# Nanobody substitutions against a cyanobacterial MerR family regulator

A phenylalanine in the target's C-terminal tail stands out at this site, with nanobody side chains from CDR1, CDR3 and the framework gathered around its ring. The target is a MerR family transcriptional regulator from Cyanophyceae, or possibly one domain of it. All structures and outcomes here are computed predictions about the interface, not measurements.

Target sequence: MEQFTRRETVILSRTSPGRLDYLAKTGVVVPICPPDSQNRQSLYSWEQVLELRTIRHLRRQVSLQMIRKILAFLEKSSGDRTLHNKHLIINNGEVDWVQADSESKPQVIQVAAKANRHIGQLKLMTVPAVSDLISDVWETASQSKVIDFESFRKRALHSPFK

Starting nanobody: QVQLQESGGGLVQAGGSLRLSCAASGRLSSSAKLGWFRQAPGTEREFVAAIFWVVGPPYYADSVKGRFTISIDKAKNTVYLQMNSLKPEDTAVYYCAAYEMSLFSPDYAYWGQGTQVTVSS

Computed backbone of the complex, before any changes:
């Protein structure tokens, strides 16, 4: 009850079933309760629904391979473990992170690079704030005829404090 | 990083009211989920109420719905639990919890020390 079915996840994250399966197979978003011999449906957490929304937004400008590189960089870094609210500069397959803390000068940190950099179109990309993602998912759930909104609210808010 | 301090517990007669406060030291992220839990002796800790730091509405356990109200004062970095129409069954240690979600990284939860609420008949 504190988890979401594959069908609910498809709707809430606006991620196709094929994309969802691919993300699970490649280890980007792996269901917390994968199917067993009893043919139980894959289950996703509230946090994973939000992660899928983030990926959907990023995929408009970067490949899944690049998303994996960004996530690997953040996992190894001890500085900032979050992806949201980051400003990324995308240039021909290269990704830099613009870090601007209130008390220091802005820094540009290379997250993913190519060996030979080429002149290309620069794009600034802001990773969505988690609060915006929550609002989007909330709206999707409230308007759905498939998602029971009261059950959805319980699962999103009740999901465990560990 | 974040520390939680509960206050406002005490002894109250049935039918009375108490307001619990939970002050957070440090900045809560926009993704934070705040909750109240309670534990009576010999039982498991149980959920009471929760709210997203930036998104309402809150959610309540059936046993407290209509009697308890969770609220936030962002300026004071504080979460409240207004408890009305108290019953002896509400006697417990009440814990404040904050759950900070970090997408694509391990999540982290903070717990307060707890505050005793005792409702006499």
């Amino acid at each position: 009850m504190e988890q979401f079915t594959r069908r609910e996840t498809v709707i809430l994250s606006r991620t196709s079933p094929g994309r969802l399966d691919y993300l699970a197979k490649t280890g980007v978003v792996v269901p917390i309760c994968p199917p067993d011999s009893q043919n139980r449906q894959s289950l996703y957490s509230w946090e994973q629904v939000l992660e899928l929304r983030t990926i959907r937004h990023l995929r408009r400008q970067v490949s899944l391979q690049m998303i994996r590189k960004i996530l690997a960089f953040l996992e190894k870094s001890s500085g900032d473990r979050t992806l949201h609210n980051k400003h990324l500069i995308i240039n021909n397959g290269e990704v830099d992170w613009v870090q601007a803390d209130s008390e220091s000068k802005p820094q540009v940190i290379q997250v993913a690079a190519k060996a030979n950099r080429h002149i290309g179109q620069l794009k600034l990309m802001t990773v969505p704030a988690v609060s915006d993602l929550i609002s989007d998912v909330w709206e999707t759930a409230s308007q759905s005829k498939v998602i029971d909104f009261e059950s959805f609210r319980k699962r999103a808010l009740h999901s465990p404090f560990k | 990083q974040v520390q939680l301090q509960e206050s406002g517990g005490g002894l109250v007669q049935a039918g009375g009211s108490l307001r619990l406060s939970c002050a957070a030291s440090g900045r809560l992220s926009s993704s934070a989920k705040l909750g109240w839990f309670r534990q009576a002796p010999g039982t498991e800790r149980e959920f009471v109420a929760a709210i997203f730091w930036v998104v309402g509405p809150p959610y309540y356990a059936d046993s407290v719905k209509g009697r308890f109200t969770i609220s936030i004062d962002k300026a004071k970095n504080t979460v409240y639990l207004q408890m009305n129409s108290l019953k002896p069954e509400d006697t417990a240690v009440y814990y404040c919890a904050a759950y900070e979600m970090s997408l694509f990284s391990p999540d982290y939860a903070y717990w307060g020390q707890g505050t005793q609420v005792t409702v006499s008949s």

Numbering runs sequentially along each chain, without an antibody scheme. Every substitution is in the binder, and each mutant is built on and compared with the current lead, initially the starting nanobody.

## The target's tail and the helix carrying Glu47

With Lys33Ile and Pro57Ala in place, the binder is predicted to underperform the current lead. Lys33 in CDR1 hydrogen-bonds to the target's Ala156 backbone and Ser159, and lies against Leu157 and Phe161. Isoleucine cannot make those side-chain bonds, which may matter more than trimming CDR2's Pro57, only lightly in contact here. The mutant has no reliable pose to confirm this.

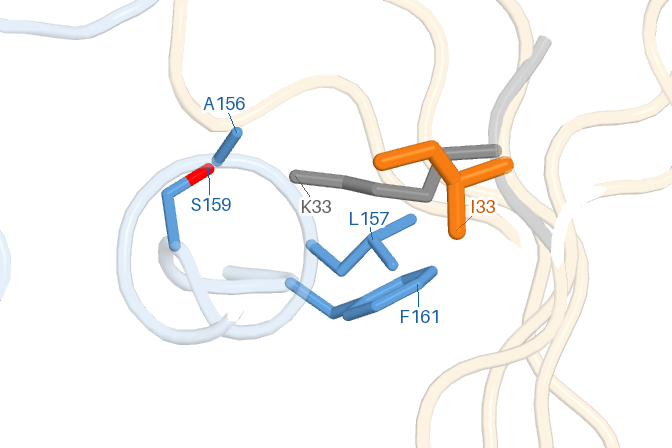
Lys33Ile overlaid on the lead's pose near Ala156, Leu157, Ser159 and Phe161, with the old side chain gray, the new one orange and target residues blue. Dashes in these pictures mark polar contacts in a single prediction; some don't hold up in repeat predictions, and the text doesn't count them.

Ser31Asn with Leu103Phe is expected to weaken the complex. Ser31 in CDR1 touches the target's Val130, and Leu103 in CDR3 fits against Leu50, Glu51 and Val130. Both replacements are larger, so crowding is plausible, but the model cannot place this mutant with confidence.

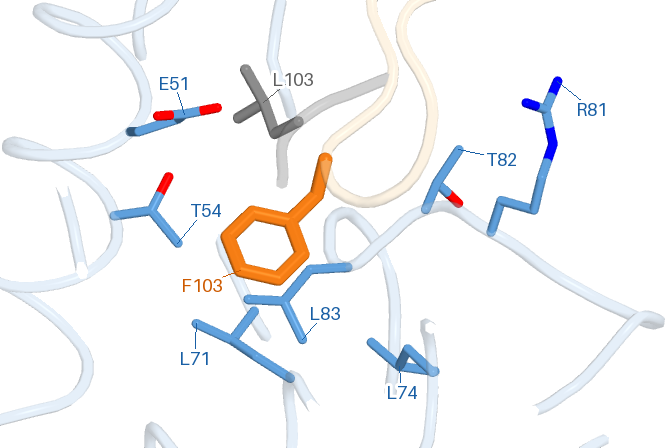
Leu103Phe overlaid on the lead's pose near target Glu51, Thr54, Leu71 and Leu83.

The affinity of the Arg27Asn, Met101Ile mutant is estimated to be higher than the current lead's. CDR1 position 27 makes no consistent contact before or after. In CDR3, Met101 lies against the target's Glu47 and Leu50, whereas Ile101 touches Leu50 and Val130, a more uniformly nonpolar setting that should suit it. The binder's Ala50 also gains contact with Leu157, and Val55 with Ser135 and Trp138. Neither substitution is tested alone, and both carry forward.

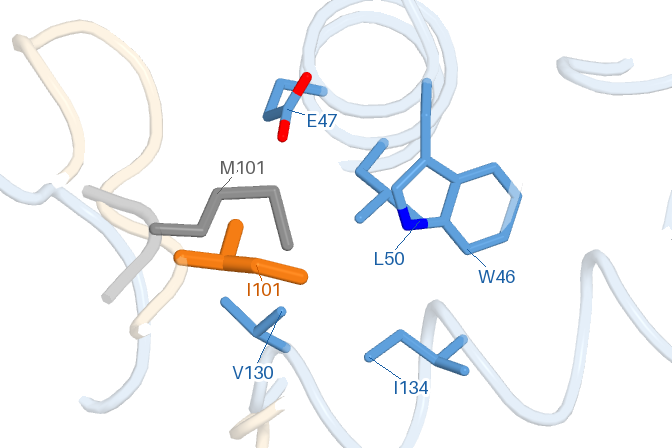
Met101Ile beside target Glu47, Leu50 and Val130.

Relative to the current lead, Tyr99Lys with Tyr108Pro, both in CDR3, makes the predicted interaction stronger. Tyr99 hydrogen-bonds to the target's Glu47 and touches Pro160 and Phe161. Lys99 forms a salt bridge with Glu47 while still resting on Phe161. A positive charge probably helps here, since the binder's Asp107 starts out close to that same glutamate. Position 108 has no lasting target contact, though proline could shape the loop. Elsewhere, the binder's Ala50 reaches Phe161 and Phe104 packs against Arg81. This mutant becomes the lead.

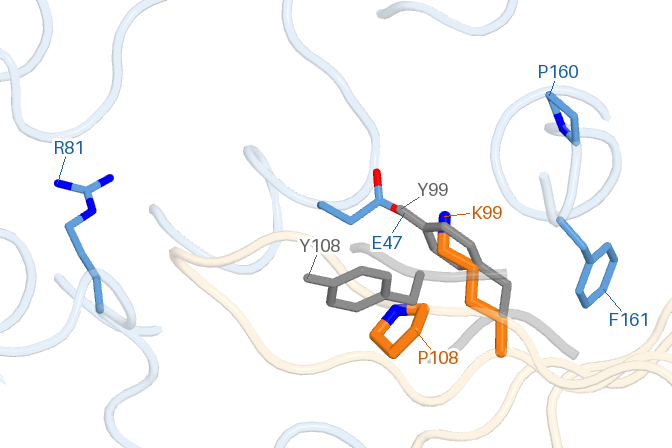
Tyr99Lys and Tyr108Pro with target Glu47, Arg81, Pro160 and Phe161.

## CDR1 and CDR2 along the target's C-terminal region

Predicted binding by the Pro57Ala, Pro58Ala mutant trails that of the current lead. Pro57 now rests against the target's Trp138, Phe149 and Arg153, and alanine retains only Trp138. Position 58 loses its backbone hydrogen bond to Arg153, and the bonds from the binder's Gly56 to Trp138 and Lys33 to Ala156 also go. Removing both prolines may loosen CDR2.

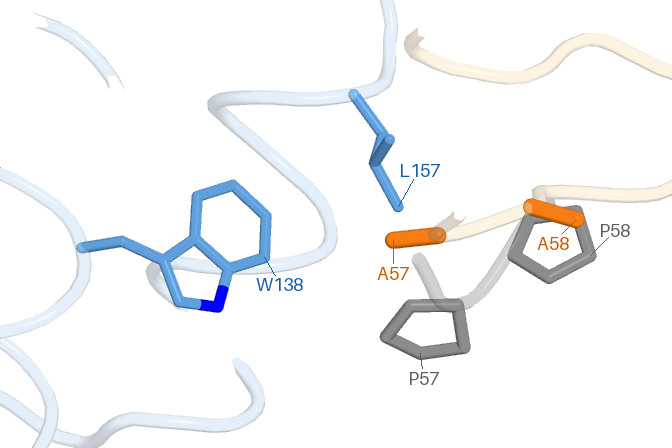
Pro57Ala and Pro58Ala near target Trp138 and Leu157, with the earlier binder overlaid on the new pose.

Carrying Leu34Gln, Gly35Arg and Val55Pro, the binder is expected to do worse than the current lead. Val55 in CDR2 sits against the target's Ser135 and Trp138, while proline makes no consistent contact. In CDR1, Leu34 and Gly35 only graze Phe161; Gln34 loses that touch, and Arg35 merely brushes Leu157 and Ser159. The binder's Lys33 and Phe37 both lose Phe161, and Lys33 its Ser159 bond, suggesting a disturbed grip on the tail.

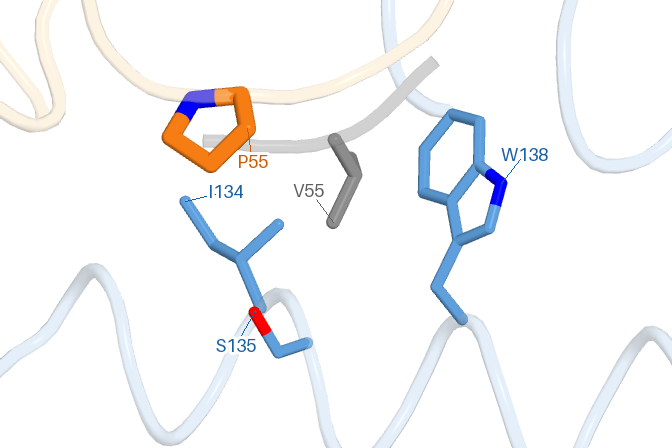
Val55Pro beside target Ile134, Ser135 and Trp138.

Together, Pro58Ala, Tyr59Arg and Phe104Leu are expected to weaken the complex greatly. Tyr59 in CDR2 covers the target's Lys154, Leu157 and His158, so arginine would bring positive charge near a lysine. Phe104 in CDR3 occupies a pocket lined by Glu51, Thr54, Ile55, Leu71, Arg81 and Leu83, which leucine might underfill. No trustworthy pose emerges to test either idea.

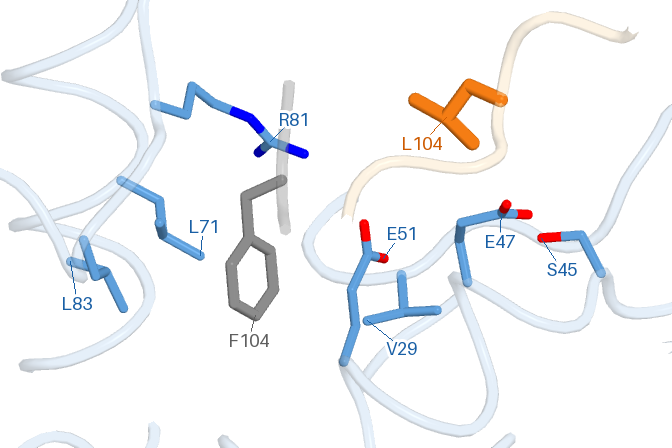
Phe104Leu overlaid on the lead's pose near target Glu51, Leu71, Arg81 and Leu83.

For Lys33Ile with Pro58Ala, estimated affinity is far below the current lead's. The pose is uncertain, but isoleucine again removes the amine that bonds to the target's Ala156 and Ser159. Position 58 reaches Arg153 through its backbone, which alanine could in principle still do.

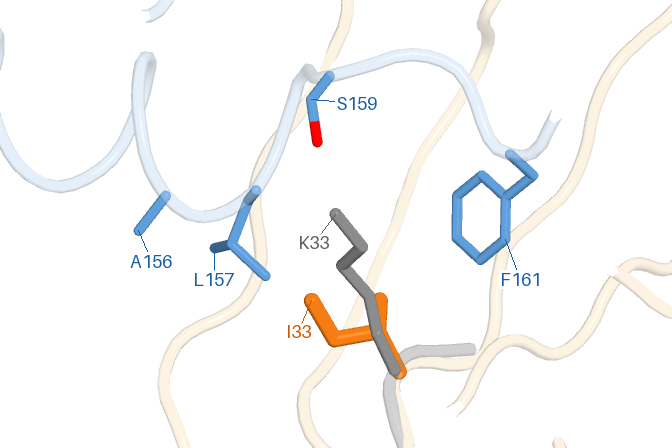
Lys33Ile overlaid on the lead's pose beside target Ala156, Leu157, Ser159 and Phe161.

Compared with the current lead, Ala32Val with Lys33Ile makes the modelled interaction much weaker. Ala32 in CDR1 has no regular target contact, and the mutant again lacks a dependable pose. Lys33Ile has now fared poorly with three different partners, which implicates the lost lysine without isolating it.

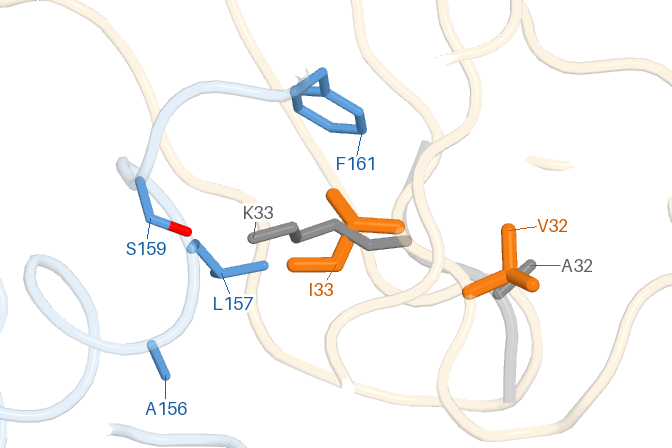
Lys33Ile and Ala32Val overlaid on the lead's pose near target Ala156, Ser159 and Phe161.

## The CDR3 pocket and the patch around Trp138

Computed binding by the Ala97Leu, Leu103Asn, Phe104Tyr mutant falls far behind the current lead's. At the base of CDR3, Ala97 already touches the target's Phe161, so leucine may not fit. Asn103 would put an amide against Leu50 and Val130, and Tyr104 would add a hydroxyl to a largely nonpolar pocket. Without a credible pose, these remain guesses.

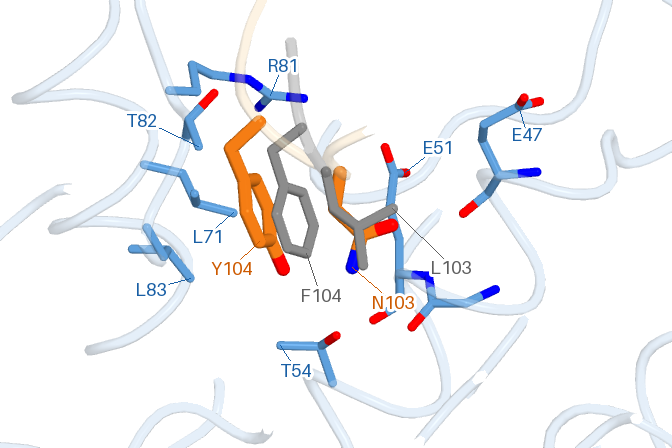
Phe104Tyr and Leu103Asn overlaid on the lead's pose near target Leu50, Glu51, Thr54 and Leu71.

With Phe52Leu and Pro58Ala in place, the binder is predicted to underperform the current lead badly. Phe52 in CDR2 spans the target's Trp46, Ile134, Trp138, Ala156 and Leu157, but leucine reaches only Trp138 and Leu157. The binder's Lys33 also loses its Ala156 bond, and Val55 its Ser135 contact. Ala58 keeps the backbone bond to Arg153, so the missing ring looks the likelier cause.

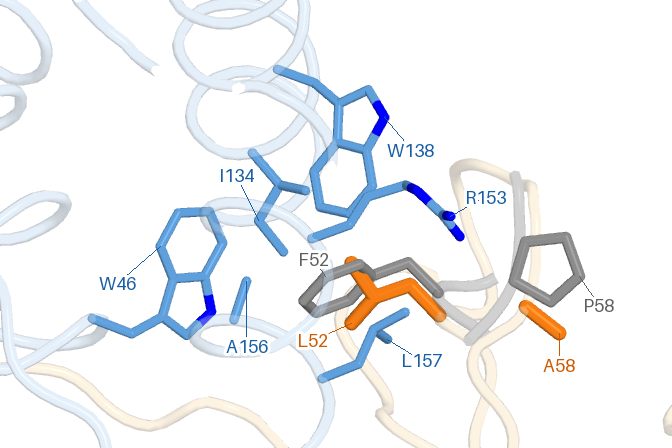
Phe52Leu and Pro58Ala with target Trp46, Ile134, Trp138, Arg153 and Leu157.

The combination of Ser31Ala, Phe52Asp and Ser102Tyr is expected to weaken the complex sharply. Ser31 touches the target's Val130, and Ser102 in CDR3 only skims Thr82 and His84. Asp52 would replace a ring with a short, charged group in the hydrophobic patch around Trp138. That is the obvious suspect, although the mutant's placement is unresolved.

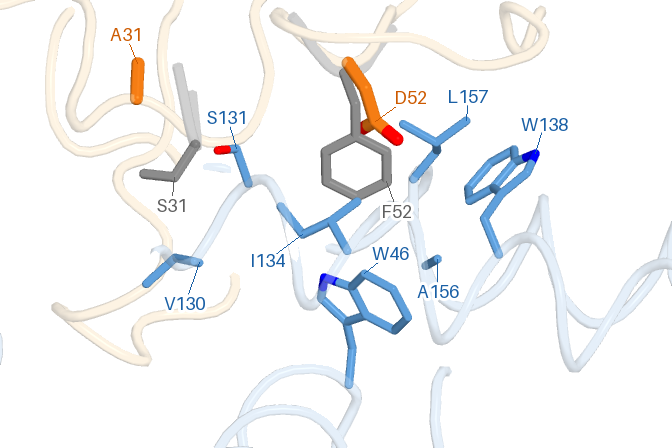
Phe52Asp and Ser31Ala overlaid on the lead's pose near target Trp46, Val130, Ile134 and Trp138.

The Val54Ile, Phe104Gly mutant has a much lower estimated affinity than the current lead. Isoleucine slightly enlarges a CDR2 side chain that touches the target's Ser131 and Ile134. Glycine removes the whole ring from the pocket and adds flexibility, presumably the greater cost, but no pose is convincing.

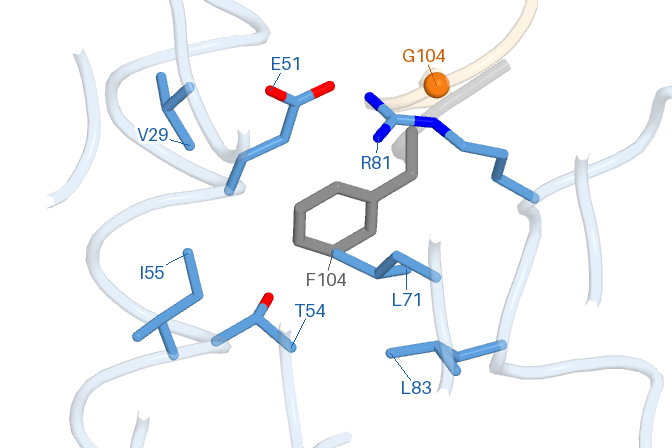
Phe104Gly overlaid on the lead's pose near target Thr54, Ile55, Leu71 and Leu83.

Against the current lead, Ser31Phe, Gly35Lys and Phe104Met make the predicted interaction far weaker. The first two add bulk near the target's Val130 and Phe161, respectively. Methionine is hydrophobic but lacks the flat, rigid shape of Phe104. The binding orientation is unsettled, and blame cannot be apportioned.

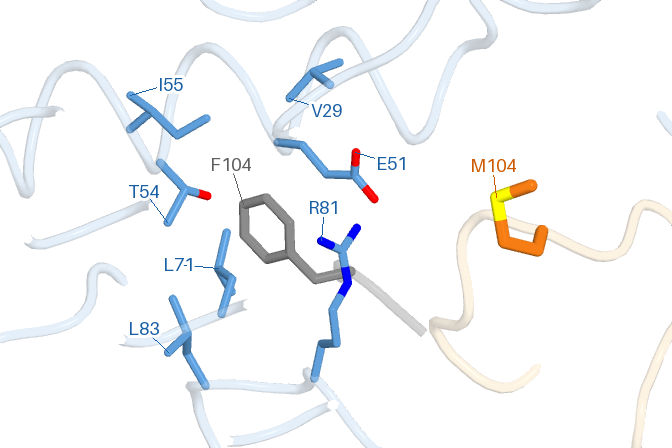
Phe104Met overlaid on the lead's pose near target Glu51, Ile55, Leu71 and Leu83.

Modelled binding by the Ser30Gly, Phe104Tyr mutant trails the current lead's by a wide margin. Gly30 in CDR1 gives up serine's hydrogen bond to the target's Ser131. Tyr104 hydrogen-bonds to Arg81 and lies against Arg81 and Thr82, losing Glu51, Thr54, Ile55, Leu71 and Leu83. The hydroxyl seems to keep the ring out of the pocket. The binder's Ile101 and Leu103 find new contacts, but Val54 and Val55 lose packing along the Trp138 helix.

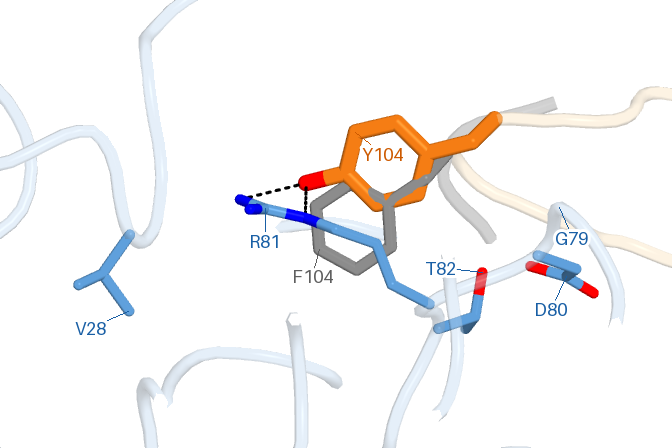
Phe104Tyr near target Asp80, Arg81 and Thr82, with the earlier binder overlaid on the new pose.

## Backbone contacts at Trp138 and Arg153

With Gly56Ser, Pro58Ala and Ala109Val in place, the binder is predicted to outperform the current lead. Positions 56 and 58 keep their backbone bonds to the target's Trp138 and Arg153, and CDR3 position 109 still touches Phe161, now with a larger side chain. The binder's Leu103 gains a backbone bond to Thr82, while Ala50 loses Phe161. These small shifts do not clearly explain the gain, but Pro58Ala is evidently tolerable in this setting, with Pro57 retained. All three carry forward.

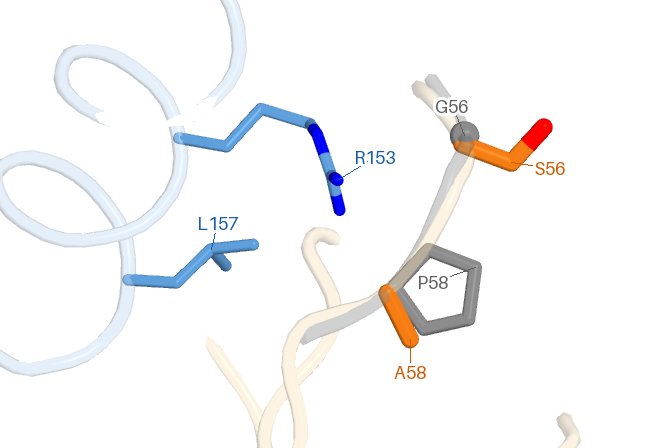
Pro58Ala and Gly56Ser near target Arg153 and Leu157.

## What this target wants from a binder

The best design combines Arg27Asn, Gly56Ser, Pro58Ala, Tyr99Lys, Met101Ile, Tyr108Pro and Ala109Val. It is predicted to bind far better than the start, with moderate confidence in its modelled interface.

Its sequence: QVQLQESGGGLVQAGGSLRLSCAASGNLSSSAKLGWFRQAPGTEREFVAAIFWVVSPAYYADSVKGRFTISIDKAKNTVYLQMNSLKPEDTAVYYCAAKEISLFSPDPVYWGQGTQVTVSS

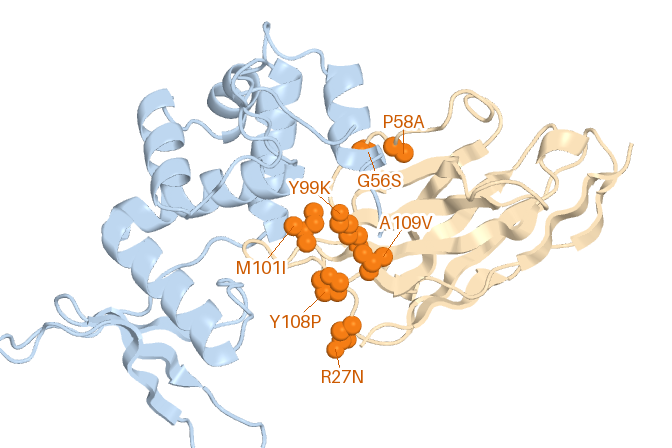
The whole complex, with the target pale blue, the binder pale orange and side chains that differ from the start as orange spheres.

Every mutant combines substitutions, so these preferences are inferences. The predictions favor phenylalanine at binder position 52 for the Trp46, Ile134 and Trp138 patch, and at 104 for the Ile55, Leu71 and Leu83 pocket. They favor lysine at 33 to hydrogen-bond with Ala156 and Ser159, and at 99 to pair with Glu47, both also resting on Phe161. Aliphatic side chains at 101 and 103 suit Leu50 and Val130, while Val55, Pro57 and Tyr59 hold CDR2 against the C-terminal helices.

The predictions disfavor shrinking either phenylalanine, putting a charge at 52 or a hydroxyl at 104, replacing Lys33 with isoleucine, adding long basic side chains at 35, and removing both CDR2 prolines together.